A glutamate on one helix of the target, a metal-binding protein from Alphaproteobacteria, lay at the heart of the site considered here. Acidic neighbours flanked it on one side, and small polar and nonpolar residues on the other. The binder was a nanobody, numbered sequentially rather than by an antibody scheme. All structures and binding effects below were computed, and none was measured.

Target sequence: MKKIILSICLACRDGCEYKTEKRGGKRLADKIFYKYNKNNFILRGVNCMSQCKRPCVISITSKNNFTYVFGDIVPDNEKYIDDINEFISLYASNLEGFVNRSNRPKLLQSNILGRFPPINSSSSLVKIY

Starting nanobody: DVQLQASGGGSVQAGGSLRLSCVASQNLSSRWVMGWYRQVPGSQRERVALINDIMIIYAGSVEGRFTISRDNAKNSIYLQMNNLKPEDSAVYYCRAVQENSYWGQGTQVTVSS

Computed backbone of the complex, before any changes:
């Protein structure tokens, strides 16, 4: 089975840091780990993912699959946490991890920052010159 | 097309139990995401529990009380609902999704105090 990697930008600030000393990205990683540590994916923190204007930022990737980057993740909203995990489940069940917008969980439909094909994609979205 | 038949709804007193069933019209691989959503009139459908061969997801409001399971030989999923509360009252919908998304008809769950 291909390992799916969820990366969380630890440097992201969501504006709620005054309530705690932890950045939004750090709170997001902790909450996902706490609720979903038994799920079959790798959770990792990345100190900076260079998308500071749309915090919080995550990415989802796997070998020979599309890579997704999402922004505007609200770390203290459990619905985002659950939507991320539903997306990972759909990602795992689809060819090359491609998930149509209409099937993406609601909170992940309008905040995609990028979707990048794997190196050797068979997708009709990719043209080789 | 996949058709989904949901059943098992009913009326119970708070603290009671119910078991919902959903049967798919054809054999779906274990990779399909299947599960349950619920809706109270005037509100959007909310995710209750999802399952596939990779993971299980529960809404926080039902974790520890509800258990989703899957029987691939019967093309079915189940939702065991224990310690039911009045706020669990809703129409429960079965869903199956891979490339396309399919919904069953609802089954009403009513929990009286």
């Amino acid at each position: 089975m291909k390992k799916i990697i969820l990366s969380i930008c630890l440097a992201c600030r969501d504006g709620c840091e005054y309530k705690t000393e932890k950045r939004g990205g750090k709170r997001l990683a902790d909450k996902i780990f706490y609720k979903y540590n038994k799920n079959n994916f790798i959770l990792r923190g990345v100190n900076c993912m260079s998308q500071c204007k749309r915090p919080c930022v995550i990415s989802i990737t796997s070998k020979n699959n599309f890579t997704y980057v999402f922004g505007d993740i609200v770390p203290d909203n459990e619905k985002y946490i659950d939507d991320i995990n539903e997306f990972i489940s759909l990602y795992a069940s689809n060819l090359e991890g491609f998930v149509n917008r209409s099937n993406r969980p609601k909170l992940l439909q309008s905040n995609i920052l990028g979707r990048f094909p794997p190196i050797n994609s068979s997708s009709s979205l990719v043209k080789i010159y | 097309d996949v058709q989904l038949q949901a059943s098992g709804g009913g009326s119970v007193q708070a603290g009671g139990s119910l078991r919902l069933s959903c049967v798919a019209s054809q054999n779906l691989s274990s990779r399909w995401v299947m599960g349950w959503y619920r809706q109270v009139p005037g509100s959007q459908r909310e995710r209750v529990a999802l399952i596939n061969d990779i993971m299980i997801i529960y809404a926080g409001s039902v974790e520890g009380r509800f258990t989703i399971s899957r029987d691939n030989a019967k093309n079915s999923i189940y939702l065991q609902m224990n310690n039911l509360k009045p706020e669990d009252s809703a129409v429960y919908y079965c869903r199956a999704v891979q490339e396309n998304s399919y919904w069953g008809q609802g089954t009403q769950v009513t929990v009286s105090s």

That glutamate was the target's E86. In the starting model it formed salt bridges with binder R47 and R95, accepted a hydrogen bond from binder Y37, and lay against binder L50. The nanobody's CDR2 covered target Y36, N40, N85 and S89, while CDR1 and CDR3 reached toward target L90, S93 and N103. Each variant was made from the best design so far, called the parent sequence, and compared with it. Replacements always refer to the binder.

V97F+S101D, both in CDR3, was predicted to bind much more weakly. V97 had rested against target L90 and N103, while S101 only grazed N103. The variant could not be placed reliably on the target. A phenyl ring may have been too large for the valine's space, though the new negative charge could also have contributed.

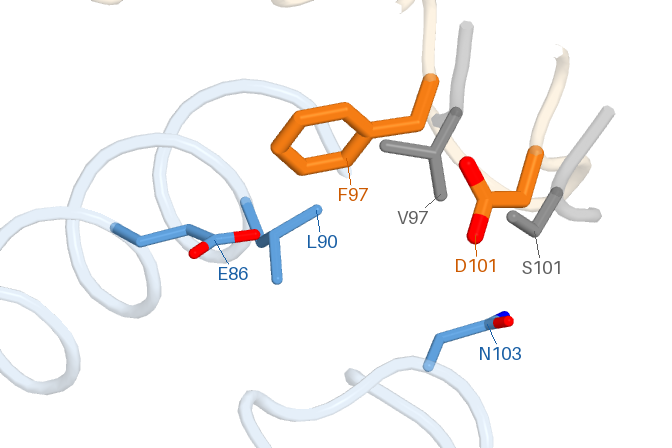
V97F+S101D near target E86, L90 and N103, with old side chains in gray, new ones in orange and target residues in blue. Only one of the repeated predictions is pictured each time, with dashes for its possible hydrogen bonds; the discussion ignores those that don't recur across predictions.

With R31M+M55E, predicted binding was far weaker. R31 in CDR1 had hydrogen-bonded to the backbone of target A92 and touched S93, and M55 in CDR2 had lain against target N39, N85 and S89. No dependable complex emerged. Both replacements made the binder more negative, which plausibly suited this acidic helix poorly.

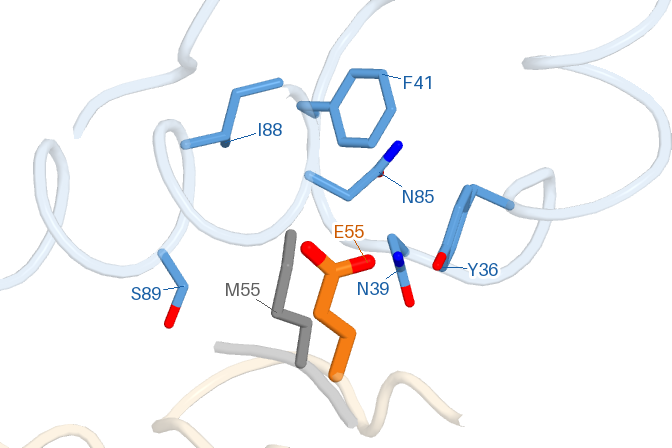
M55E, overlaid on the parent's pose, with target Y36, N39, F41, N85, I88 and S89.

Y58F+N100L left predicted binding about the same, and the parent sequence stayed. Position 58 in CDR2 brushed target K35 and D82 with or without its hydroxyl, and position 100 in CDR3 stayed at the fringe of target N103. Neither polar group appeared to be doing much.

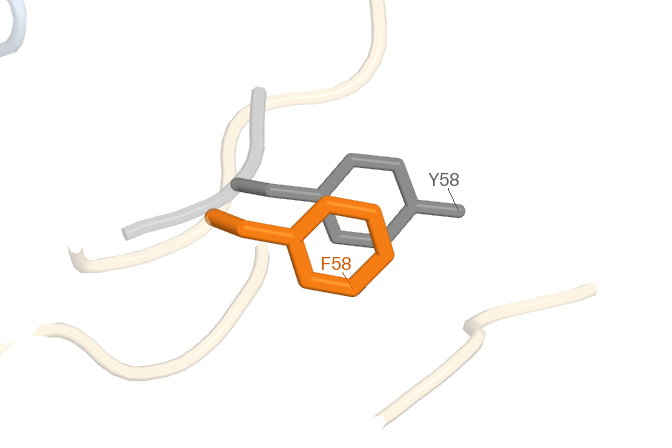
Y58F, with no target residue near enough to be drawn.

I54L+Y58I, both in CDR2, was predicted to bind much more tightly and became the parent sequence. I54 had touched target M1, N40 and A92. Leucine kept the M1 contact and made a backbone hydrogen bond to N40, while I58 only skimmed target D82. Nearby, binder M55 gained contact with target E86, and binder I57 with target D82. Moving the branch point at 54 and removing the ring at 58 may have let the loop settle better, but their shares could not be separated.

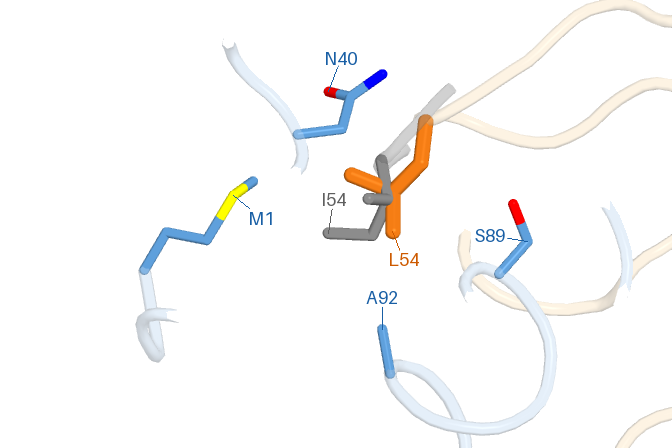
I54L with target M1, N40, S89 and A92.

N52S+E99Q was predicted to bind more tightly, and both replacements were carried forward. N52 in CDR2 had by now only a faint contact with target S89, whereas the shorter serine hydrogen-bonded to it. Binder L54 gained packing against target I88 and A92, and binder M55 shifted from target E86 and S89 toward Y36. In CDR3, Q99 kept the glutamate's backbone hydrogen bonds to target N94 and N103, so any benefit there may have come from shedding a negative charge.

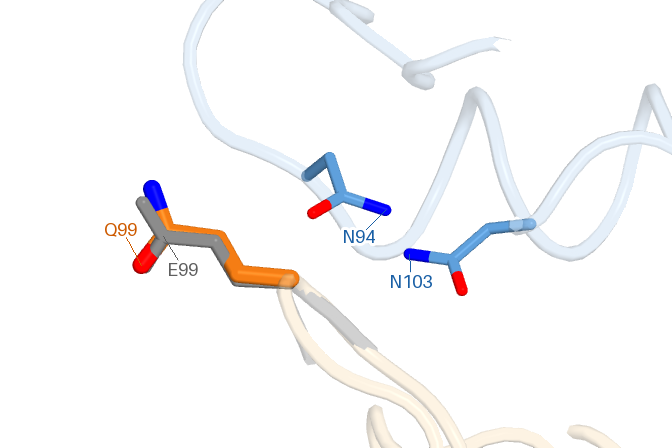
E99Q with target N94 and N103.

For S52E+R95N, the prediction was much weaker binding. The replacements removed the serine that bonded to target S89 and the CDR3 arginine that paired with target E86, and the model found no trustworthy arrangement. A long, acidic side chain probably fitted badly at 52, although the shortening of residue 95 was an equally available explanation.

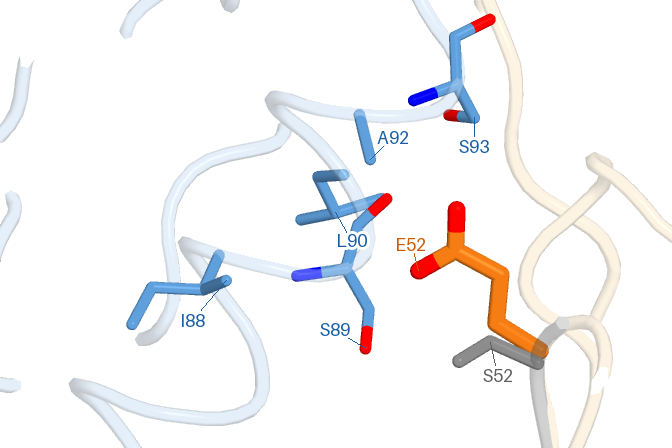
S52E, overlaid on the parent's pose, with target I88, S89, L90, A92 and S93.

L54Y+S101R was predicted to bind more weakly. The tyrosine reached target M1 and I4 and bonded to the backbone of K2, but gave up the leucine's I88 contact and backbone bond to N40. R101 gained a hydrogen bond to the backbone of target S102. Elsewhere, binder Y37 lost its bond to target E86, and binder M55 left target Y36 and F41. New contacts at the edges apparently did not repay the disturbance at the centre.

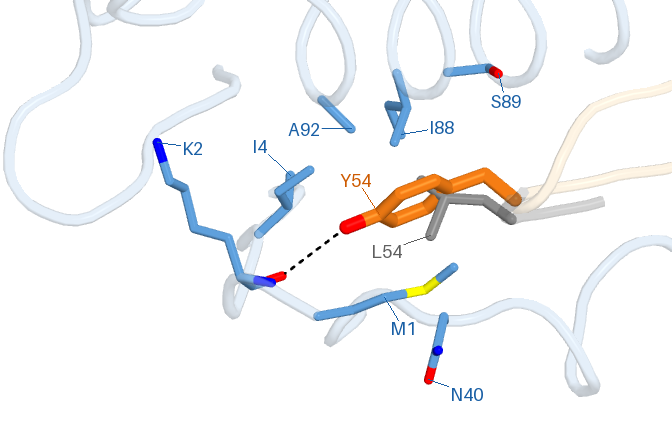
L54Y with target M1, K2, I4, N40, I88, S89 and A92.

Predicted binding was far weaker for S52R+V97F. Large side chains replaced the serine facing target S89 and the valine facing target L90 and N103, and no reliable binding mode remained. V97F had now appeared in two such variants, which suggested crowding at 97 without isolating it.

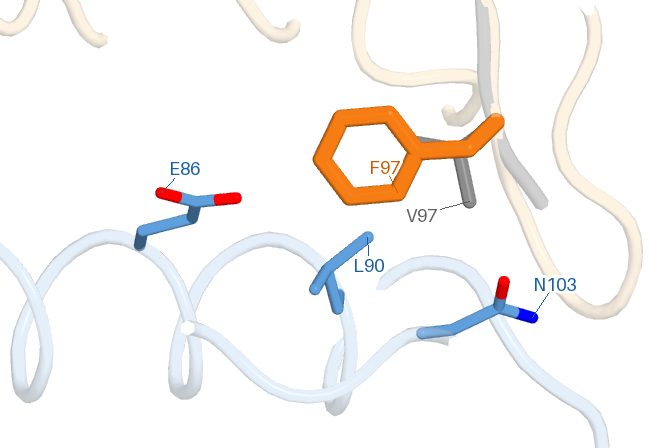
V97F, overlaid on the parent's pose, with target E86, L90 and N103.

R31K+S52N was predicted to bind more weakly. Lysine made only glancing contact with target S93, where arginine had packed, and the restored asparagine lost the hydrogen bond to target S89. Binder L54 withdrew from target I88 and A92, and binder Y37 lost its bond to target E86. This partly reversed the changes seen when serine arrived, supporting the inference that a small residue at 52 helped seat CDR2.

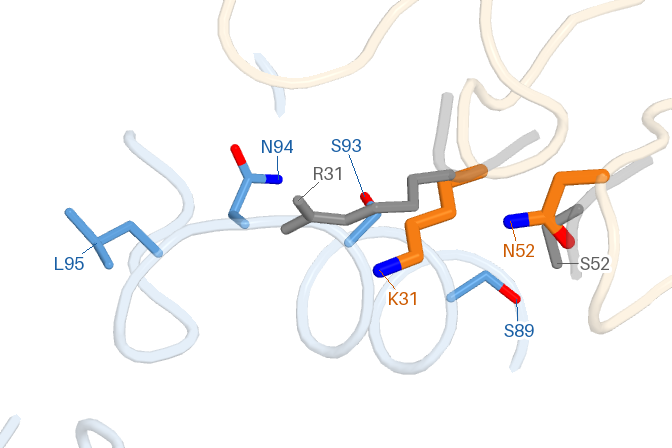
R31K+S52N with target S89, S93, N94 and L95.

I57V+S101T made no appreciable difference to predicted binding and was not kept. The smaller valine still covered target Y36, D82 and N85 but no longer reached E86, while threonine added a hydrogen bond to target N103. Either both changes were minor or they offset each other.

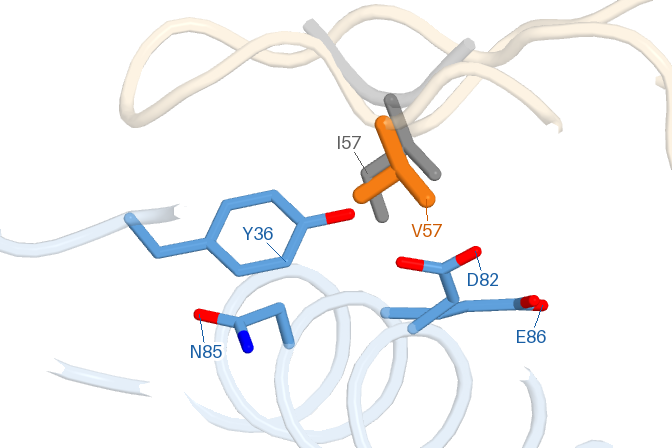
I57V with target Y36, D82, N85 and E86.

V33L+Q98Y was predicted to bind much more weakly. In CDR1, V33 had sat against target S89 and L90, and leucine exchanged S89 for E86. In CDR3, Y98 preserved the glutamine's contacts with target S93 and N94. Binder L54 lost target I88, and binder M55 lost target Y36 and F41. The longer residue at 33 may have pushed CDR2 out of place, though the tyrosine could not be excluded.

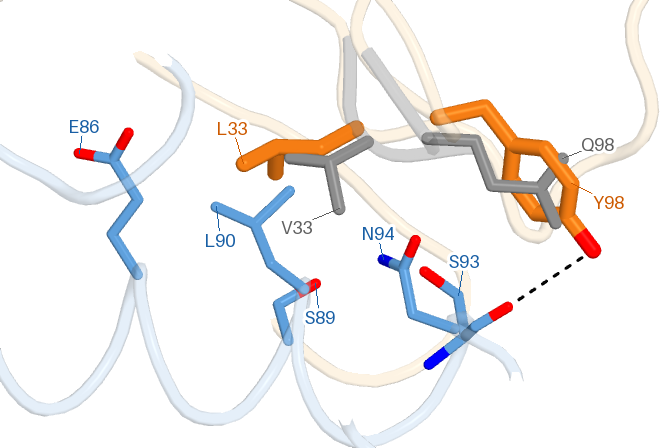
V33L+Q98Y with target E86, S89, L90, S93 and N94.

L54I+R95N gave much weaker predicted binding. L54 had engaged target N40, I88 and A92, and R95 had paired with target E86, but the variant's position was too uncertain to assign contacts. Isoleucine at 54 had allowed a defined complex in the starting design, so suspicion fell more on asparagine at 95.

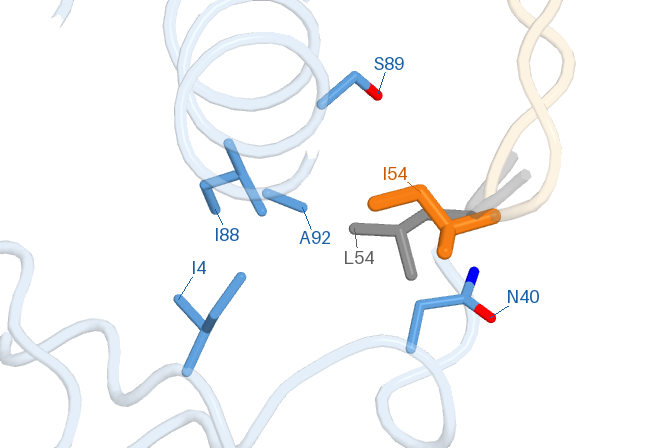
L54I, overlaid on the parent's pose, with target I4, N40, I88, S89 and A92.

With L50V+R95K, predicted binding was essentially unchanged, and the parent sequence was retained. Valine at 50 in CDR2 still lay against target E86. Lysine at 95 held no persistent target contact, while binder S101 gained a hydrogen bond to target N103. The salt bridge from 95 was therefore dispensable in this variant. Lysine may have preserved a useful length or positive charge that asparagine lacked.

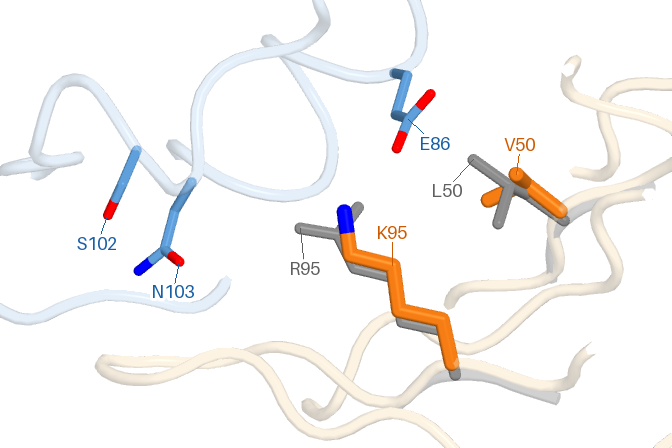
L50V+R95K with target E86, S102 and N103.

L50K+S101T was predicted to bind far more weakly, and it yielded no convincing complex. S101T had been tolerated earlier at the rim near target N103, which pointed to the lysine. Although position 50 faced the acidic target E86, leucine and valine had served there by packing. A long, charged side chain may have been hard to bury beside binder R47 and R95.

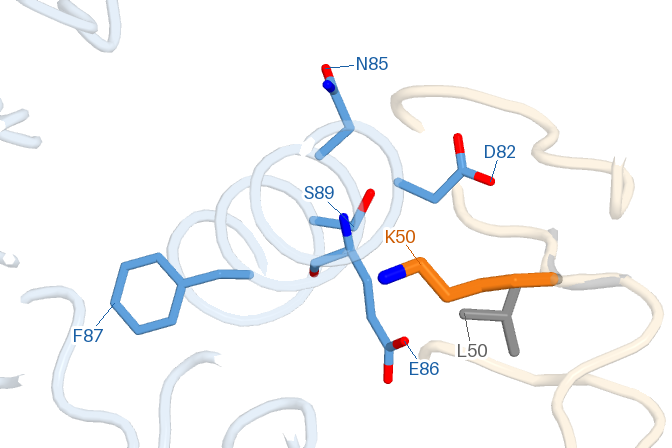
L50K, overlaid on the parent's pose, with target D82, N85, E86, F87 and S89.

Much weaker binding was also predicted for L50G+S52V. Glycine removed the side chain that had covered target E86, and valine removed the hydroxyl that had bonded to target S89. The model could not settle on a placement. A cavity at 50, a greasy branch at 52, or both could have been responsible.

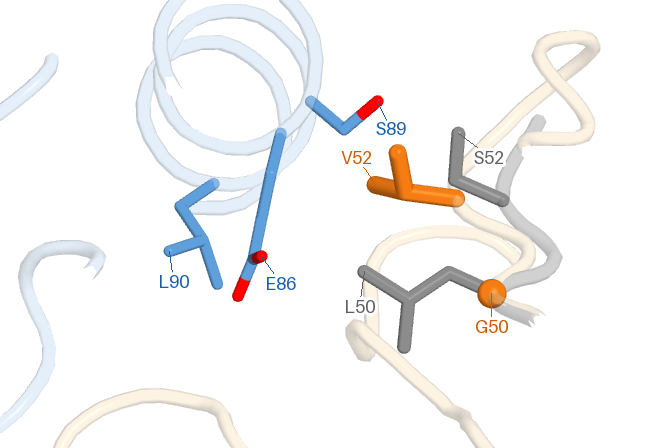
L50G+S52V, overlaid on the parent's pose, with target E86, S89 and L90.

R31Q+S101A was predicted to bind about as tightly as the parent sequence and was not adopted. Glutamine loosened the contact with target S93, and alanine, like serine, only grazed target N103. Binder framework residue E63 also ceased to lie near the like-charged target E78. Arginine thus seemed inessential at 31, making S52N the likelier cause of the loss with R31K+S52N.

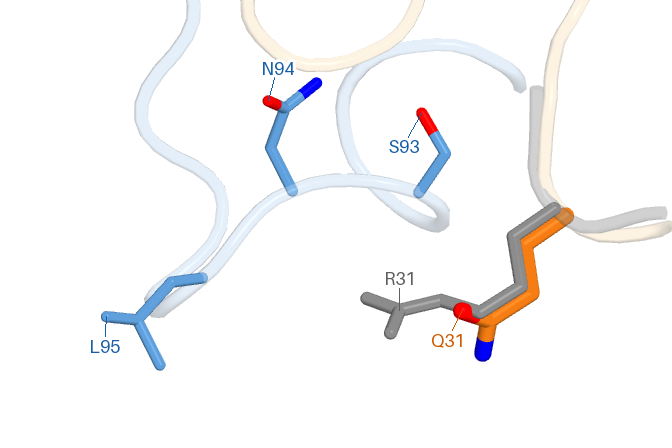
R31Q with target S93, N94 and L95.

The best design overall carried N52S+I54L+Y58I+E99Q. It was predicted to bind much more tightly than the starting nanobody, with a confidently modelled interface.

Final nanobody: DVQLQASGGGSVQAGGSLRLSCVASQNLSSRWVMGWYRQVPGSQRERVALISDLMIIIAGSVEGRFTISRDNAKNSIYLQMNNLKPEDSAVYYCRAVQQNSYWGQGTQVTVSS

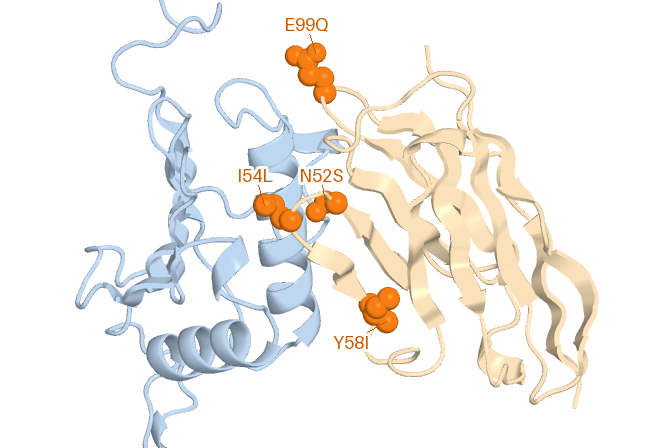
The whole final complex, with the target in pale blue, the binder in pale orange and side chains that differ from the start as orange spheres.

The predictions favored a close fit along the target helix from D82 to S93. Its acidic end was met by binder Y37 and R47, with arginine or lysine at 95 and a branched nonpolar residue, leucine or valine, at 50. Serine was preferred at binder 52, opposite target S89, and leucine at 54, against target N40, I88 and A92. Binder M55 and isoleucine or valine at 57 covered target Y36 and N85, and compact valines at 33 and 97 covered target L90. Binder Q98 and Q99 held target S93, N94 and N103, largely through bonds involving backbone. Isoleucine at 58 accompanied the largest gain, while binder 31, 100 and 101 tolerated some change.

The predictions disfavored variants with extra bulk at binder 33, 52, 54 or 97, glutamate at 52 or 55, valine at 52, lysine or glycine at 50, or asparagine at 95. Because replacements came in pairs, each of these assignments remained an inference. Overall, the models favored keeping CDR2 snugly seated and target E86 well partnered over adding contacts at the rim.